Interviewer: The target is a Pseudomonadota cytochrome oxidase subunit II copper A binding domain-containing protein.

Target sequence: MHRRTMIALLAGSALGAARLAAETPAEIRISAKKFEFHPNRVTVKAGQPVMLVLTSEDRIHGFKMPDLGVRTDIVPGQETRVALLPTKPGSFTFFCDVFCGGGHEDMDGTLIVAA

Starting antibody Fv, each chain numbered sequentially: VH: QVQLVQSGAEVKKPGASVKVSCKASGYTFTSNWMHWVRQAPGQGLEWMGYIDPKKGKTKYNEKFKGKATMTSDTSASTAYMELSSLRSDDTAVYYCAREDITKGPGLDYWGQGTTVTVSS VL: DIVMTQSPSTLSASVGDRVTITCKASQSIGTSLAWYQQKPGKAPKLLISDASSLQSGVPSRFSGSGSGTEFTLTISSLQPDDFATYFCQQLANYPSTFGQGTKLEIK

The predicted pose of the binder on its target:
Amino acid sequence: MHRRTMIALLAGSALGAARLAAETPAEIRISAKKFEFHPNRVTVKAGQPVMLVLTSEDRIHGFKMPDLGVRTDIVPGQETRVALLPTKPGSFTFFCDVFCGGGHEDMDGTLIVAA
Amino acid sequence: QVQLVQSGAEVKKPGASVKVSCKASGYTFTSNWMHWVRQAPGQGLEWMGYIDPKKGKTKYNEKFKGKATMTSDTSASTAYMELSSLRSDDTAVYYCAREDITKGPGLDYWGQGTTVTVSS
Amino acid sequence: DIVMTQSPSTLSASVGDRVTITCKASQSIGTSLAWYQQKPGKAPKLLISDASSLQSGVPSRFSGSGSGTEFTLTISSLQPDDFATYFCQQLANYPSTFGQGTKLEIK
Repeated sequence: MHRRTMIALLAGSALGAARLAAETPAEIRISAKKFEFHPNRVTVKAGQPVMLVLTSEDRIHGFKMPDLGVRTDIVPGQETRVALLPTKPGSFTFFCDVFCGGGHEDMDGTLIVAA
Repeated sequence: QVQLVQSGAEVKKPGASVKVSCKASGYTFTSNWMHWVRQAPGQGLEWMGYIDPKKGKTKYNEKFKGKATMTSDTSASTAYMELSSLRSDDTAVYYCAREDITKGPGLDYWGQGTTVTVSS
Repeated sequence: DIVMTQSPSTLSASVGDRVTITCKASQSIGTSLAWYQQKPGKAPKLLISDASSLQSGVPSRFSGSGSGTEFTLTISSLQPDDFATYFCQQLANYPSTFGQGTKLEIK
């Protein structure tokens, strides 16, 4: 009879759900447009997993945070997701590295890792 | 034990400059940011900018670019703010205020304030 | 710039009252909000950081809540020492901005 085998397989799924709950990062949304990020000052806690969810309101922008080894494009019409597990308190500059016009040079922000 | 002590009140004529000091004690000066906030008579609080004394990085409110210059002297544990080309509407109390960015958003210690009066 | 709007601008209350001061942001600021108390002739004093974190040495009758665009400061049982002006500040976007203040007066 296959009924008992089917019950055992469902028990394995419960273990997977527990692992997913332990790995669920806090989402932080950052939007980009010419010539700013919003928010442009972001605070997260050391040791807590974070998912940055990047969007663009107008055109392609860059997102570069070199001290944490992050570089991605932010493409209009989709969410760009960046996983972080920051462990050391401090501040980390991020900026747009795709030229977007006359105000581009000031298109930056700060990720703050609090204790 | 953390203490921010600012320089004394100043009376200036229009067109002059003033340099306000903020001497920090009771903590490692370079491990925290220093903000400047002004309060005109009878009015609310206005953020002017900050300096990160460790990196030498500054961020200004655009309203005060060209008006305010923020510097620090790490060997003296002192932050400075210079206001140039003073006008009567620069009359205010100017505060320095510390932020420990590792403890979350907020300015946790404030100087006593420096009154700058600009009159002819 | 993110505009922070406090309500009410003036609040009259009696010792022992529960009071609530509201701060609204023109854009989402997550939890990056601080509350300050200021008495006449004195520097502001930090009460609450990160929307809800009570500062050391601040009485437990003070509490903060909210996220996104709407935040509250609550004093559960008003004491004589609490008559002051209260400000919120957002620290999510440069330039950082303060609310216009709420003056808490004795009734």

All structures and binding changes here are computed predictions, not laboratory measurements.

What does heavy-chain D52Q + light-chain A92E do? Asp52 grazes target Ser91, and Ala92 makes backbone hydrogen bonds with target Asn40 and Arg41.

Designer: The pair is predicted to be harmful. Gln52 remains peripheral, while Glu92 meets target Pro39 but loses the Asn40 bond. Neither mutation can be blamed separately.

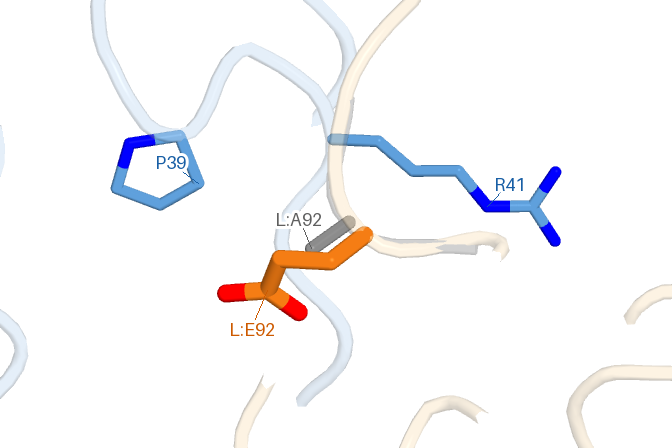
Light-chain A92E, old side chain gray and new orange, with target Pro39 and Arg41 in blue. The close-ups each come from a single predicted structure, whose polar contacts are dashed; only those that persist from model to model count as bonds in the text.

Interviewer: And light-chain A92Y alone, replacing that same alanine?

Designer: It is predicted to be helpful and becomes the current lead. Tyr92 trades both backbone bonds for packing against target Pro39, and light-chain Tyr94 gains a hydrogen bond to target Arg41. Aromatic rings pair well with proline, which may explain the gain.

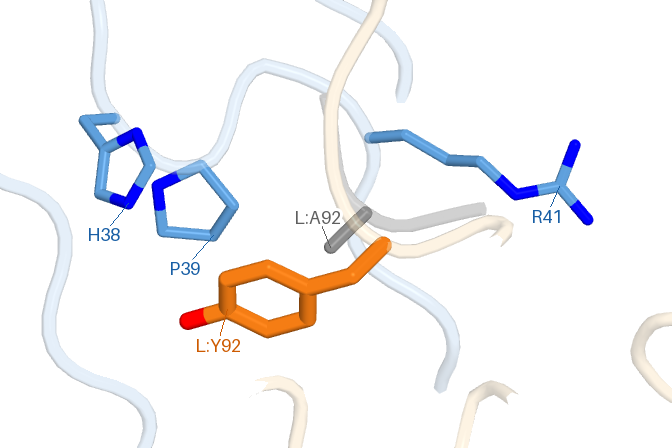
Light-chain A92Y with target His38, Pro39 and Arg41.

Interviewer: Light-chain Tyr94 lies against target Asn40 and Arg41, hydrogen-bonding to both. What about Y94H?

Designer: That comes out harmful. Histidine keeps the backbone bond to Asn40 but loses the Asn40 packing and the Arg41 bond, probably because its smaller ring has less reach.

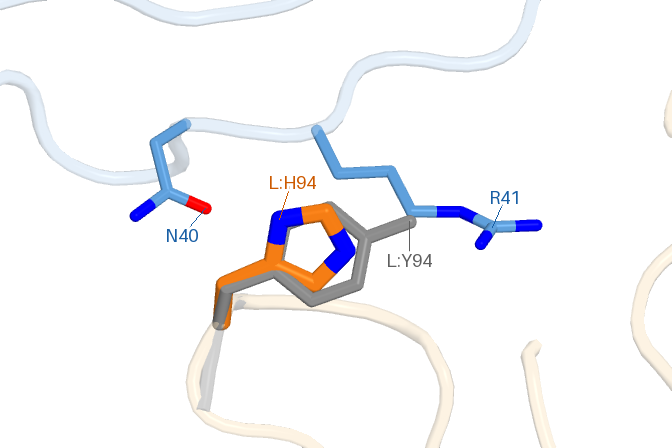
Light-chain Y94H with target Asn40 and Arg41.

Interviewer: How does heavy-chain W33Q fare, where tryptophan covers target Thr110 and Ile112?

Designer: It is predicted to be harmful. Glutamine only brushes target Ser91 and Thr110. Despite new contacts elsewhere, this strand surface seems to need a broad, nonpolar partner.

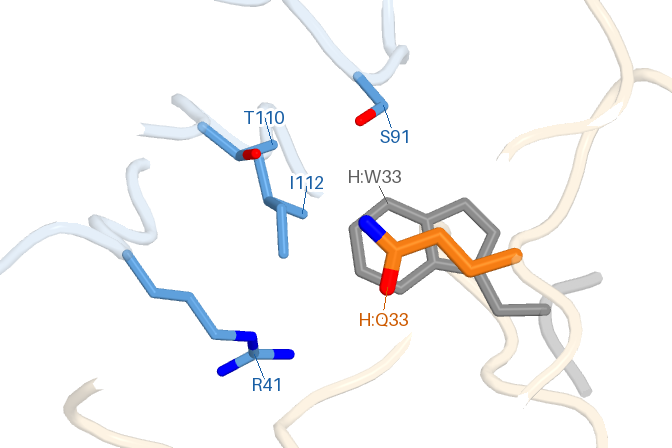
Heavy-chain W33Q with target Ser91, Thr110 and Ile112.

Interviewer: Take heavy-chain T102Y + light-chain N93S. Thr102 shares a backbone bond with target Ala115, and Asn93 contacts target His38, Pro39 and Asn40.

Designer: Together they look harmful. Tyr102 spreads over target Gly90 and Ile112 through Ala114 without the Ala115 bond, while Ser93 lets go of His38. Heavy-chain Glu62 also approaches the like-charged target Asp106. Any of these could contribute.

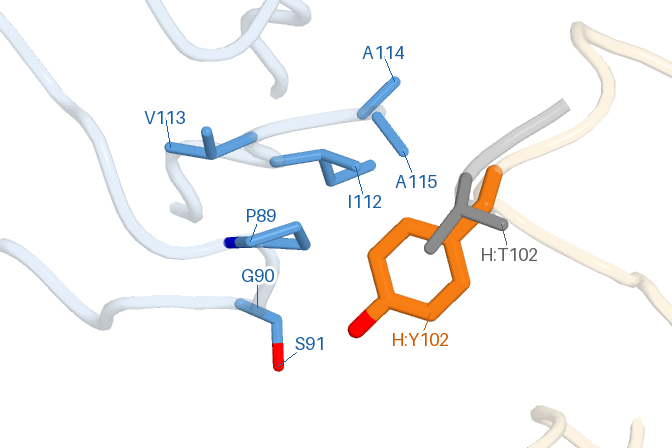
Heavy-chain T102Y with target Gly90 and Ile112 through Ala115.

Interviewer: What about heavy-chain T102V + light-chain Y92A, at the contacts with target Ala115 and Pro39?

Designer: This variant is predicted to be harmful. Val102 keeps the Ala115 bond and adds packing with target Pro89 and Ala114. Ala92 regains its backbone bonds but leaves Pro39. Undoing the earlier gain is the likely cost.

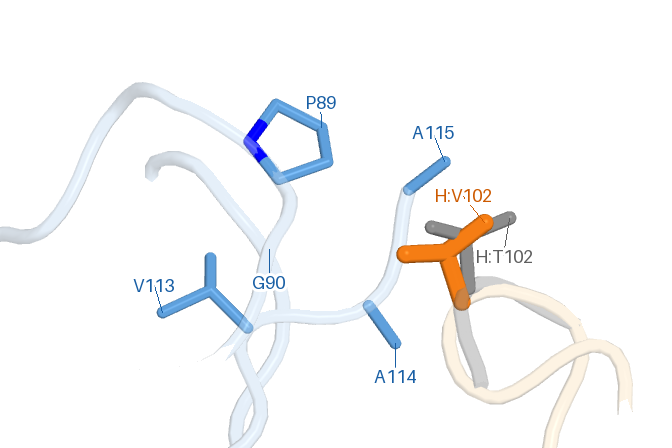
Heavy-chain T102V with target Pro89, Ala114 and Ala115.

Interviewer: Heavy-chain Lys59 forms a salt bridge with target Asp108. What happens with K59Q?

Designer: The prediction is harmless, with no real change, so the current lead keeps lysine. Gln59 finds no lasting target contact. The bridge apparently adds little, perhaps because water competes for both charges.

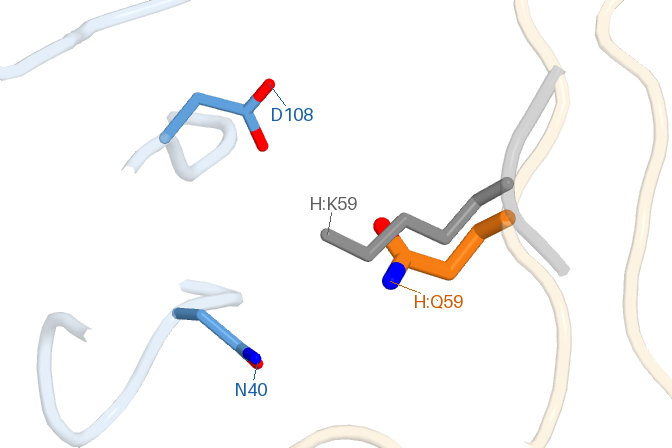
Heavy-chain K59Q with target Asn40 and Asp108.

Interviewer: And light-chain L91Q? Leucine rests against target Arg41 and bonds to it through the backbone.

Designer: It looks neutral and is not carried forward. The packing disappears, but the backbone bond, which needs no particular side chain, survives and may be enough.

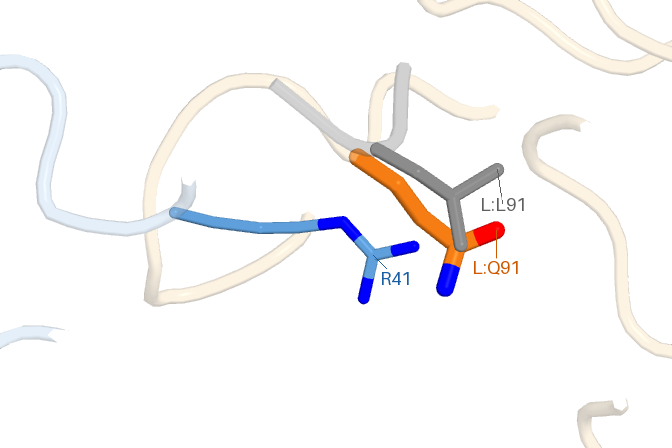
Light-chain L91Q with target Arg41.

Interviewer: What does light-chain Y92L do, where tyrosine sits on target Pro39?

Designer: It is predicted to be harmful. Leucine still touches Pro39 and even restores a backbone bond to target Arg41, so the contacts alone don't explain it. A flat ring may simply fit proline better.

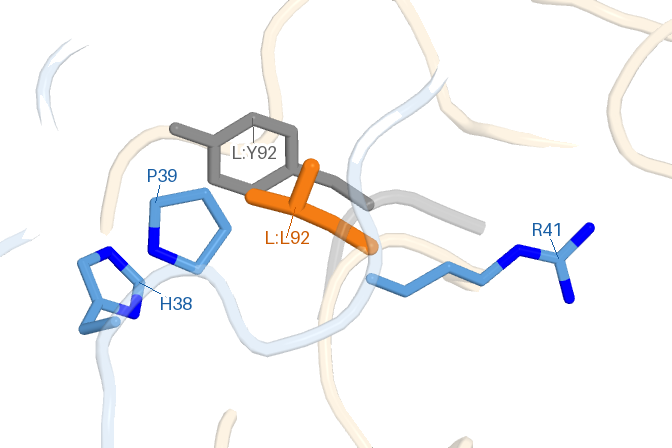
Light-chain Y92L with target His38, Pro39 and Arg41.

Interviewer: Consider light-chain L91F + Y94F. Both original residues touch target Arg41, and Tyr94 also meets target Asn40.

Designer: The pair is predicted to be helpful, and both join the current lead. The phenylalanines preserve the packing and backbone bonds, though tyrosine's hydrogen bond to Arg41 goes. Two rings may suit arginine's flat, positive group, but their individual contributions are unknown.

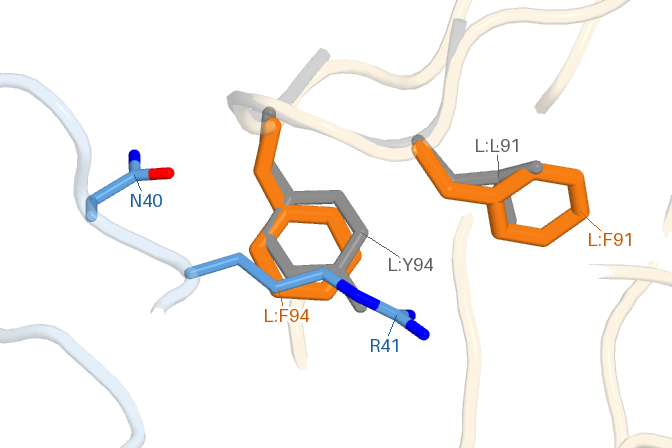
Light-chain L91F + Y94F with target Asn40 and Arg41.

Interviewer: Heavy-chain Ile101 now leans on target Ser91 and Ile112. How about I101E?

Designer: That is expected to be harmful. Glutamate keeps the Ile112 contact but loses Ser91, and placing a charge against a hydrophobic side chain is probably costly.

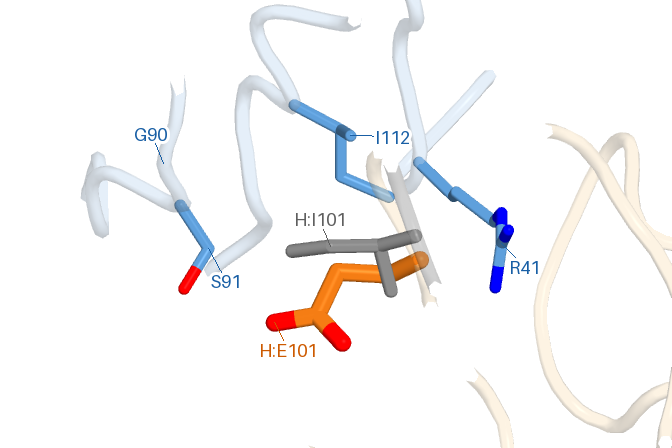
Heavy-chain I101E with target Ser91 and Ile112.

Interviewer: And heavy-chain E99K, where glutamate forms a salt bridge with target Arg41?

Designer: It is predicted to be very harmful. The variant has no reliably modelled binding position, so its contacts are unknown. Turning attraction to Arg41 into repulsion is a plausible cause.

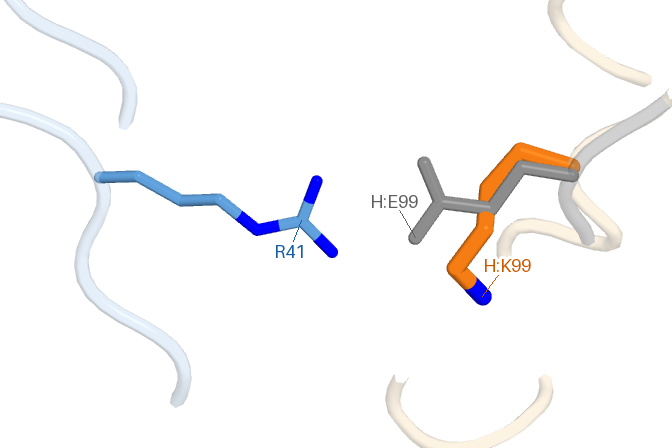
Heavy-chain E99K, overlaid on the earlier design's pose, with target Arg41.

Interviewer: What about heavy-chain T102V alone, at the backbone bond to target Ala115?

Designer: It is predicted to be helpful and enters the current lead. Valine retains that bond and nestles against target Pro89, while heavy-chain Lys57 gains contact with target Thr93. Swapping hydroxyl for methyl likely suits this nonpolar spot. It also suggests that light-chain Y92A caused the earlier pair's setback.

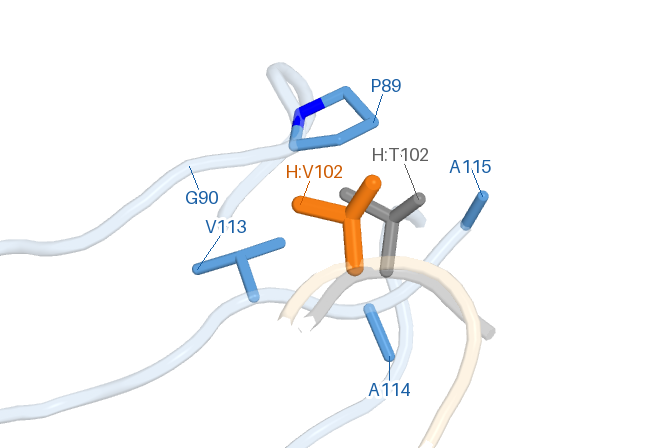
Heavy-chain T102V with target Pro89 and Ala115.

Interviewer: How does light-chain F91K + F94W fare? Both rings contact target Arg41, and Phe94 also touches target Asn40.

Designer: The predicted harm is large. Packing and backbone bonds persist, but Lys91 puts a positive charge beside Arg41. Repulsion seems likely, although tryptophan's bulk could also matter.

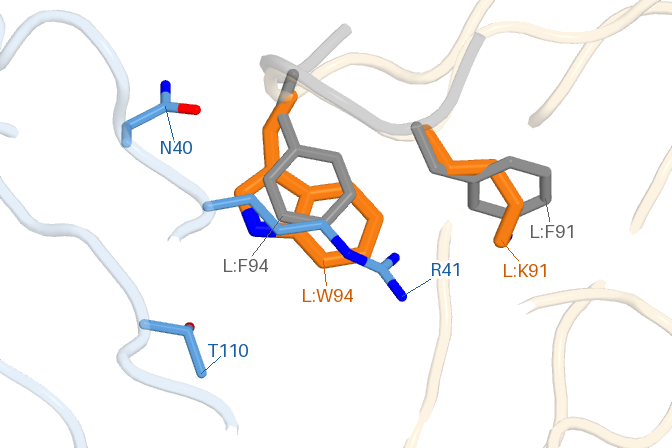
Light-chain F91K + F94W with target Asn40, Arg41 and Thr110.

Interviewer: And heavy-chain I101W + V102I? Ile101 touches target Ser91 and Ile112, while Val102 holds target Pro89 and Ala115.

Designer: This variant comes out strongly harmful. Trp101 adds contact with target Gly90, but Ile102 loses the backbone bond and only skims the surface. The extra bulk may keep the loop from seating, though neither mutation is isolated.

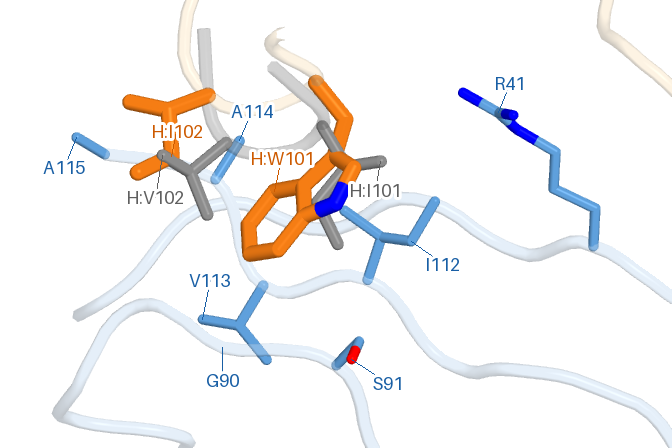
Heavy-chain I101W + V102I with target Gly90, Ser91, Ile112 and Ala115.

Interviewer: Which design is best overall?

Designer: The one carrying heavy-chain T102V and light-chain L91F + A92Y + Y94F. Its predicted binding is far better than the starting antibody's, and its interface is confidently modelled.

Final sequence: VH: QVQLVQSGAEVKKPGASVKVSCKASGYTFTSNWMHWVRQAPGQGLEWMGYIDPKKGKTKYNEKFKGKATMTSDTSASTAYMELSSLRSDDTAVYYCAREDIVKGPGLDYWGQGTTVTVSS VL: DIVMTQSPSTLSASVGDRVTITCKASQSIGTSLAWYQQKPGKAPKLLISDASSLQSGVPSRFSGSGSGTEFTLTISSLQPDDFATYFCQQFYNFPSTFGQGTKLEIK

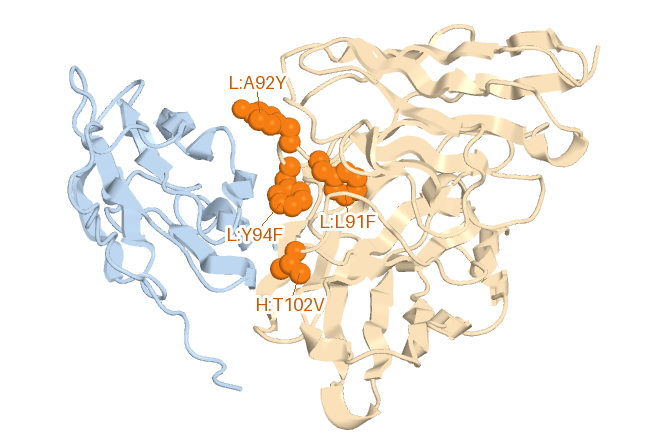
The final complex, target pale blue and binder pale orange, with mutated side chains as orange spheres.

Interviewer: So what does this target want from a binder?

Designer: The predictions favor surrounding target Arg41 with a negative charge, heavy-chain Glu99, and the aromatic pair of light-chain Phe91 and Phe94, with light-chain Tyr92 against target Pro39. On the heavy chain, they favor nonpolar side chains of fitting size: Trp33 and Ile101 over target Ile112, and compact Val102 beside target Pro89, its backbone bonded to target Ala115. The salt bridge from heavy-chain Lys59 appears dispensable.

They argue against positive charges near target Arg41, polar replacements at heavy-chain 33 and 101, smaller side chains like leucine at light-chain 92 or histidine at 94, and enlarging heavy-chain 101 and 102 together.